Q: The target is the RNase III domain of Ribonuclease 3-like protein 2 from Arabidopsis thaliana.

Target sequence: MEAVEKILNYKFSNKSLLKEAITHTSCTDFPSYERLEFIGDSAIGLAISNYLYLTYPSLEPHDLSLLRAANVSTEKLARVSLNHGLYSFLRRNAPSLDEKVKEFSEAVGKEDDLSVSYGGLVKAPKVLADLFESLAGAVYVDVN

Starting nanobody, numbered sequentially along the chain: EVQLVESGGGLVQAGGSLRLSCVASGISISRRTLAWYRQPPGNERDWVATIEPGRTIEADSVKGRFTVSRDNAKNTLYLQMNSLEPEDTATYYCWDYRLLIWGQGTLVTVSS

A: All structures and binding outcomes here are predictions, with no affinity measurements behind them.

Q: What does I57→N do in the binder's CDR2?

A: Predicted binding is reduced. I57 rests against the target's K6 and I7, and with asparagine the complex cannot be modelled with confidence. Isoleucine and the stem of lysine offer a hydrocarbon surface, which probably makes a poor partner for a polar amide.

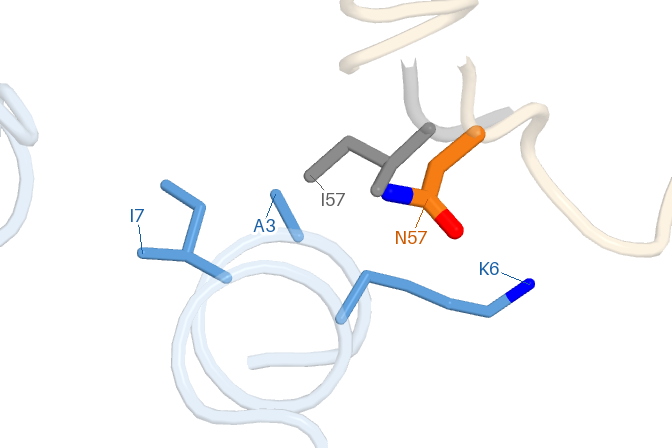
I57→N beside the target's A3, K6 and I7, with the old side chain in gray, the new one in orange and target residues in blue. Dashes in these pictures mark polar contacts in a single prediction; a bond that most other predictions lack is treated as absent in the text.

Q: How does L100→Y fare in CDR3?

A: It reduces predicted binding. The binder's leucine lies against Y87 and S88 on a target helix, while the tyrosine variant has no reliable placement. A broad, rigid ring may fit this spot less easily, though there are no dependable new contacts to confirm that.

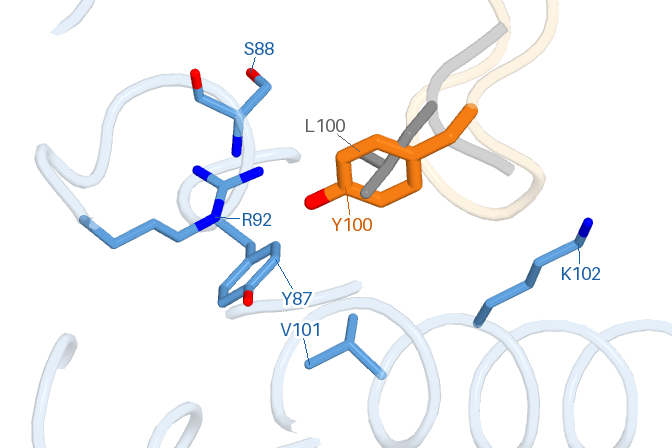
L100→Y with the target's Y87, S88, R92, V101 and K102.

Q: What about R98→W, also in CDR3?

A: Predicted binding is greatly improved, and this variant becomes the baseline. Arginine touches the target's L82, hydrogen-bonds to N83 and forms a salt bridge with D112. Tryptophan gives up those two polar links, but hydrogen-bonds to the backbone of L82 and presses against both L82 and V108. Covering nonpolar surface with a ring that can also donate a hydrogen bond seems to be worth more here than pairing charges.

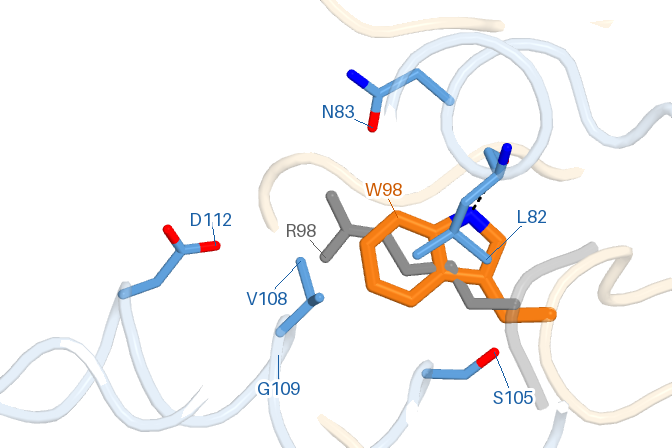
R98→W among the target's L82, N83, S105, V108, G109 and D112.

Q: With W98 in place, what happens with the neighbouring change L99→Y?

A: Predicted binding is reduced, so the leucine stays. Both side chains lean on the target's E106, and the tyrosine hydroxyl finds no hydrogen-bond partner. Such similar contacts do not explain the drop.

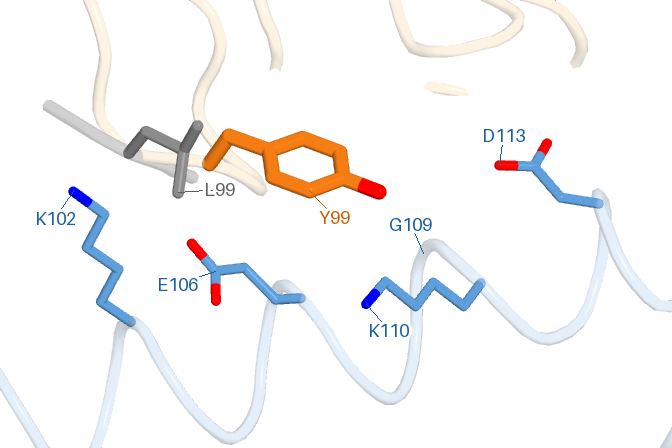
L99→Y near the target's K102, E106, G109, K110 and D113.

Q: And A59→L, in CDR2?

A: There is a large reduction in predicted binding. Alanine only grazes the target's E2, whereas leucine sits against it. Meanwhile the binder's framework loses two links to that same residue: the packing of W47 and a backbone hydrogen bond from D60. W98 picks up a contact with the target's G109, but the added bulk appears to displace more useful interactions than it creates.

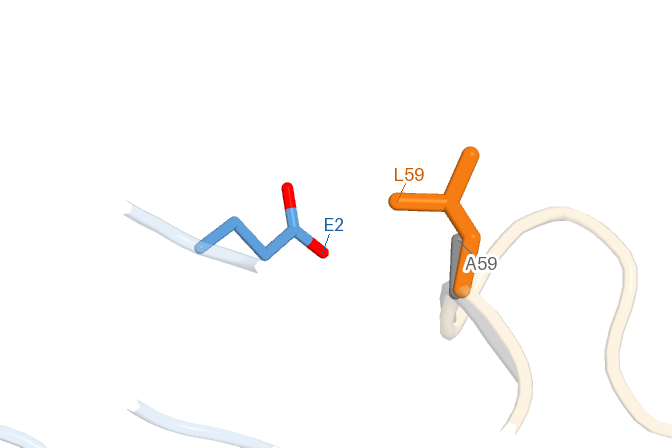
A59→L next to the target's E2.

Q: What comes of E52→T in the same loop?

A: Predicted binding is sharply reduced. The binder's glutamate lies against the target's H84 and hydrogen-bonds to it, while threonine keeps no consistent contact with the target. Threonine can form hydrogen bonds too, but it is probably too short to reach the histidine, and it lacks the carboxylate that makes glutamate a good acceptor.

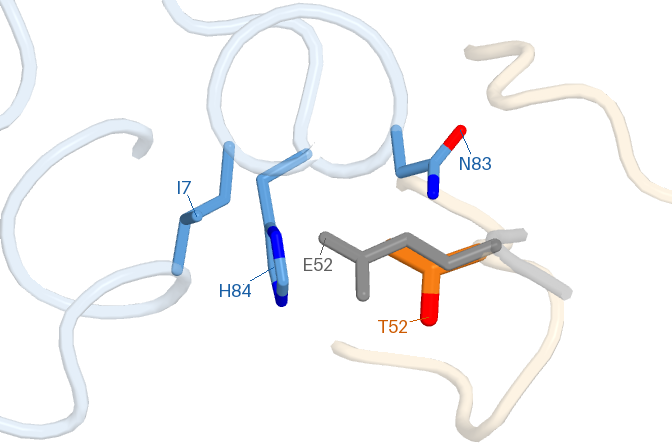
E52→T with the target's I7, N83 and H84.

Q: Back at position 57, how does I57→L compare?

A: Predicted binding is improved, and L57 joins W98 in the baseline. Leucine meets the same target residues as isoleucine, K6 and I7, so the contacts alone do not account for the gain. It is similarly hydrophobic but branches farther from the backbone, which may give a more comfortable fit. Together with the asparagine result, this suggests a preference for a nonpolar side chain whose shape also matters.

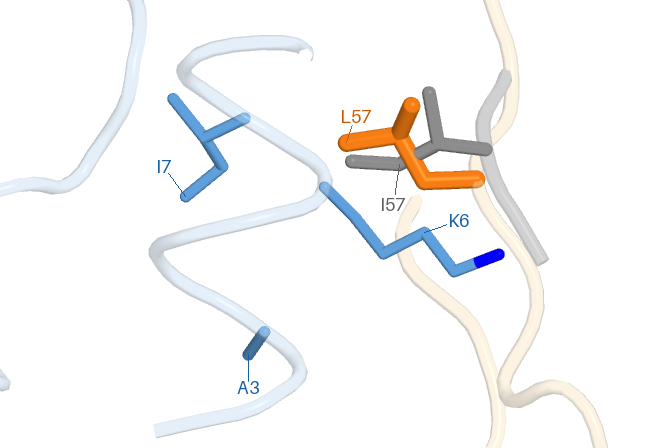
I57→L beside the target's A3, K6 and I7.

Q: What is the effect of T33→Y in CDR1?

A: It greatly reduces predicted binding. The binder's threonine hydrogen-bonds to the backbone of the target's N83, and with tyrosine no trustworthy arrangement of the complex emerges. A short side chain that reaches the target's backbone implies close quarters, so the ring may simply lack room.

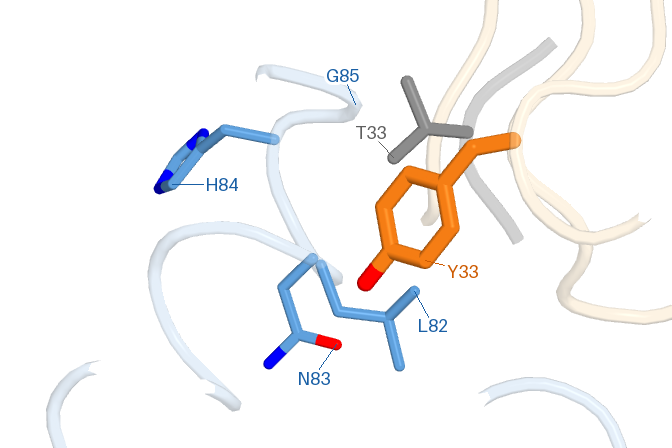
T33→Y with the target's L82, N83, H84 and G85.

Q: How about R31→Y, also in CDR1?

A: Predicted binding is reduced. The binder's arginine only brushes the target's D112 and D113, whereas tyrosine settles against D112. Closer contact need not be better contact: a positive charge can complement these acidic residues even from a little distance, and a neutral ring probably forfeits that attraction.

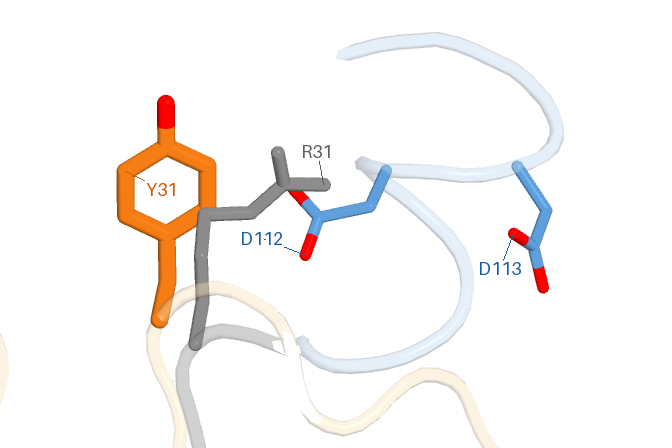
R31→Y near the target's D112 and D113.

Q: What does Y97→W do in CDR3?

A: Predicted binding is heavily reduced. The binder's tyrosine fits against the target's G85, S88 and F89, while the tryptophan variant leaves the binding geometry uncertain. Glycine has no side chain, which lets a ring come close, and phenylalanine supplies an aromatic neighbour. That space may suit a single ring and be unable to take tryptophan's fused pair.

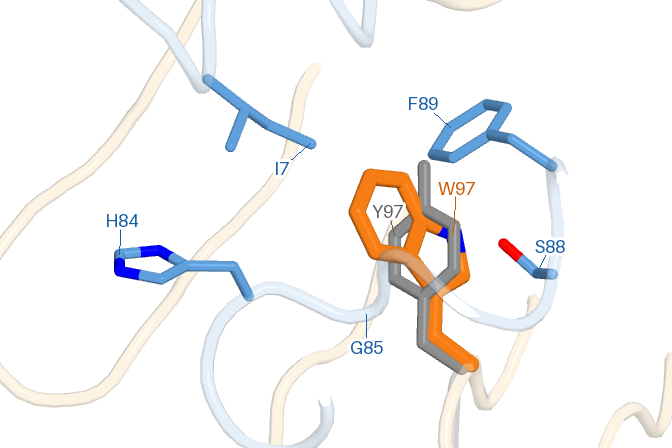
Y97→W among the target's I7, H84, G85, S88 and F89.

Q: How does the charge reversal R55→E fare in CDR2?

A: The result is a large reduction in predicted binding. The binder's arginine hydrogen-bonds to the backbone of the target's I7, and glutamate makes no lasting contact in its place. Arginine has the length and the donor groups to reach a backbone carbonyl. Glutamate is shorter and normally only accepts hydrogen bonds, which likely explains why it cannot stand in.

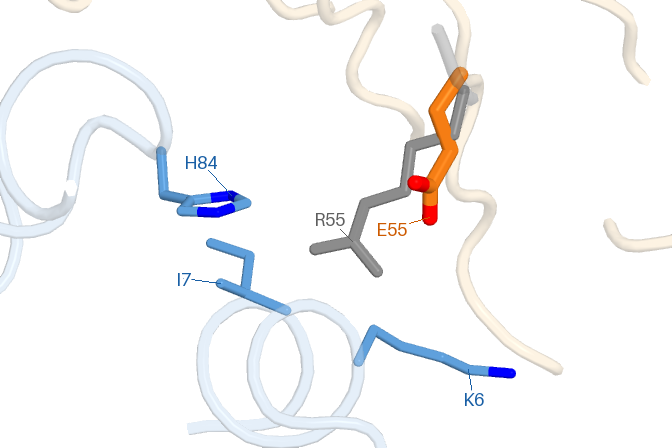
R55→E with the target's K6, I7 and H84.

Q: Returning to position 33, what about T33→P?

A: Predicted binding is improved, so the baseline now carries P33, L57 and W98. Threonine's hydrogen bond to the backbone of the target's N83 goes, and proline nestles against N83 and G85 instead. Elsewhere, the binder's W98 loses a backbone hydrogen bond to the target's S105 and its contact with V108.

A gain despite these losses suggests that a compact, close fit matters more at position 33 than a hydrogen bond, which also agrees with the tyrosine result. Proline may help by stiffening the backbone as well.

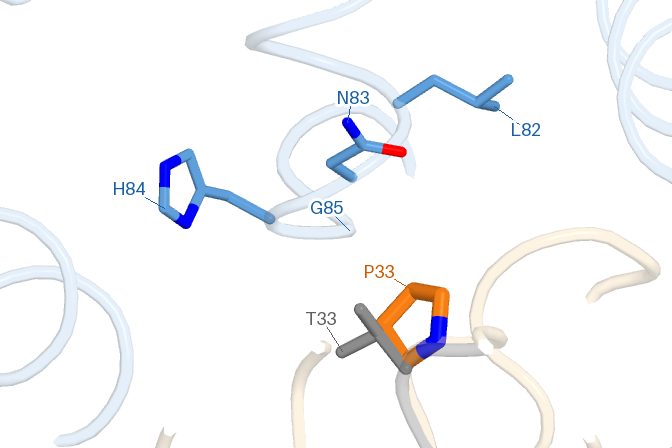
T33→P with the target's L82, N83, H84 and G85.

Q: On this baseline, what happens with the reversion W98→R?

A: Predicted binding is reduced, and tryptophan is kept. Here W98 lies against the target's L82, S105 and G109 and hydrogen-bonds to the L82 backbone. Arginine still touches L82 and S105, but loses G109 and hydrogen-bonds to N83 instead. Tryptophan is thus favored in both settings, with or without the V108 contact, pointing to its broad ring and its bond to L82 as the likely advantages.

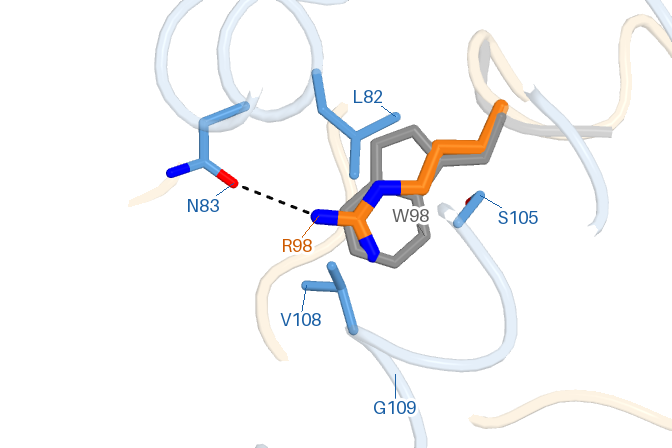
W98→R among the target's L82, N83, S105, V108 and G109.

Q: What does L99→Y do now that P33 and L57 are present?

A: Predicted binding is essentially unchanged, and L99 remains. In this baseline the leucine touches the target's K102. Tyrosine keeps that contact and also rests on E106, forming a hydrogen bond with it. That bond might offset whatever the same change cost earlier, but the extra contacts bring no net gain. The effect of a change can depend on the rest of the binder.

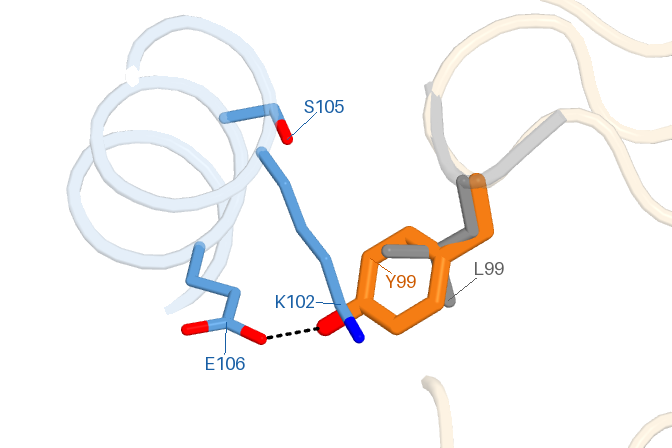
L99→Y near the target's K102, S105 and E106.

Q: And L100→R next door?

A: This leaves predicted binding about unchanged, so the baseline keeps its leucine. Arginine preserves the contacts with the target's Y87 and S88, though it brings a positive charge close to the target's R92. Its flexible hydrocarbon stem can plausibly do leucine's job in a way the rigid tyrosine ring could not, and the nearby like charge has no evident net cost.

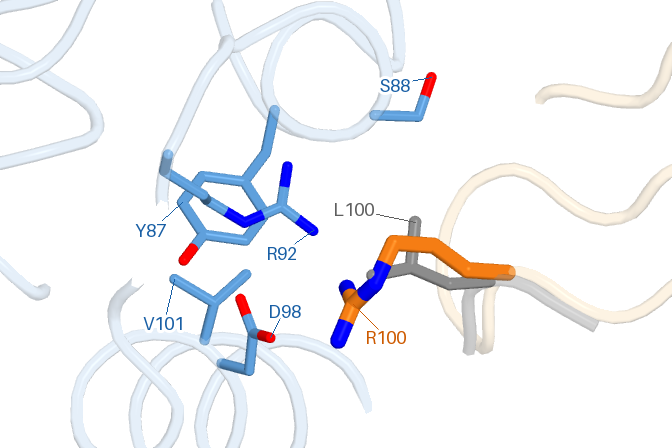
L100→R with the target's Y87, S88, R92, D98 and V101.

Q: What comes of E58→R in CDR2?

A: Predicted binding is effectively unchanged, and E58 stays. Either side chain only skims the target's K6. The binder's K63 is no longer close to that lysine, but separating these like charges yields no clear benefit. Position 58 probably lies too near the edge of the interface for its charge to matter much.

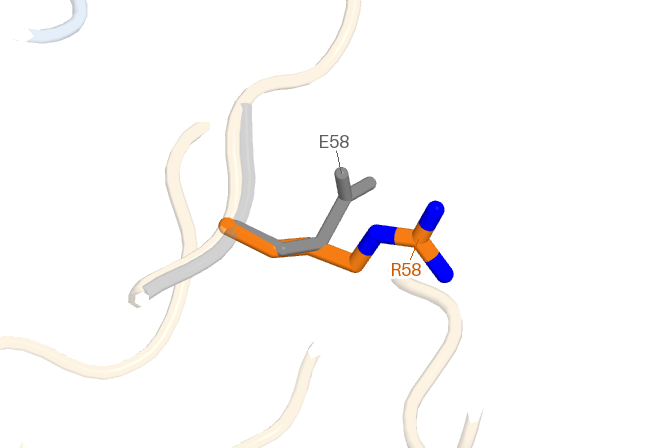
E58→R, with no target residue close enough to be drawn.

Q: How does R55→Y compare with the baseline?

A: It reduces predicted binding. In this baseline, the binder's R55 lies against the target's I7 and hydrogen-bonds to both the I7 backbone and H84. Tyrosine holds no steady contact there, and the salt bridge between the binder's R31 and the target's D112 also disappears. As with glutamate, the replacement seems unable to match arginine's reach and multiple donor groups.

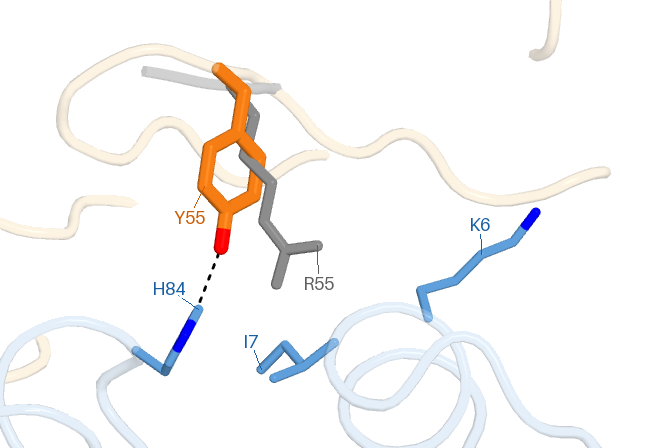
R55→Y with the target's K6, I7 and H84.

Q: Which design comes out best overall?

A: The one carrying T33→P/I57→L/R98→W. Its predicted binding is greatly improved over the start, with the largest step coming from W98, and its interface is modelled with confidence.

Its sequence is: EVQLVESGGGLVQAGGSLRLSCVASGISISRRPLAWYRQPPGNERDWVATIEPGRTLEADSVKGRFTVSRDNAKNTLYLQMNSLEPEDTATYYCWDYWLLIWGQGTLVTVSS

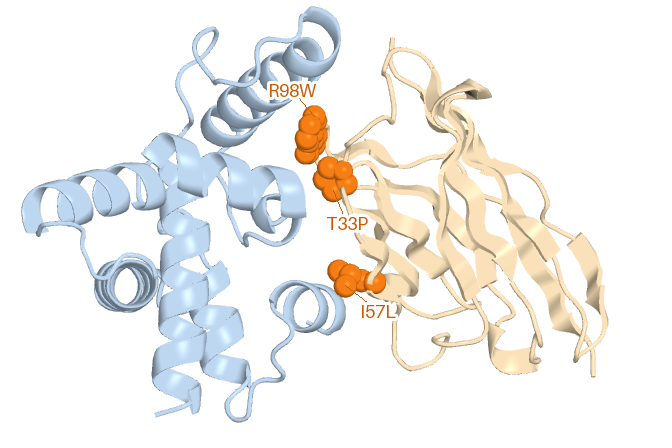
The whole final complex, with the target in pale blue, the binder in pale orange and the side chains that differ from the start as orange spheres.

Q: What does this target want from a binder?

A: The predictions favor close packing on a mostly helical surface, supported by a few well-placed polar groups. In the binder's CDR3, they favor tryptophan at 98 against the target's L82, S105 and G109, and tyrosine at 97 against G85, S88 and F89. Position 100 takes leucine or arginine beside the target's Y87 and S88, while 99 gains nothing from tyrosine.

In CDR1, they favor a compact proline at 33 against the target's N83 and G85, and arginine at 31 to pair with D112. In CDR2, the preferences are glutamate at 52 for the target's H84, arginine at 55 for H84 and the I7 backbone, and leucine at 57 on K6 and I7. Keeping 59 small appears to let the framework's W47 and D60 hold the target helix bearing E2 and K6.

The predictions argue against tyrosine at binder positions 33 and 100, tryptophan at 97, extra bulk at 59 and a polar amide at 57. They also disfavor giving up the long, charged side chains at 31, 52 and 55, even for a ring that touches the target more closely.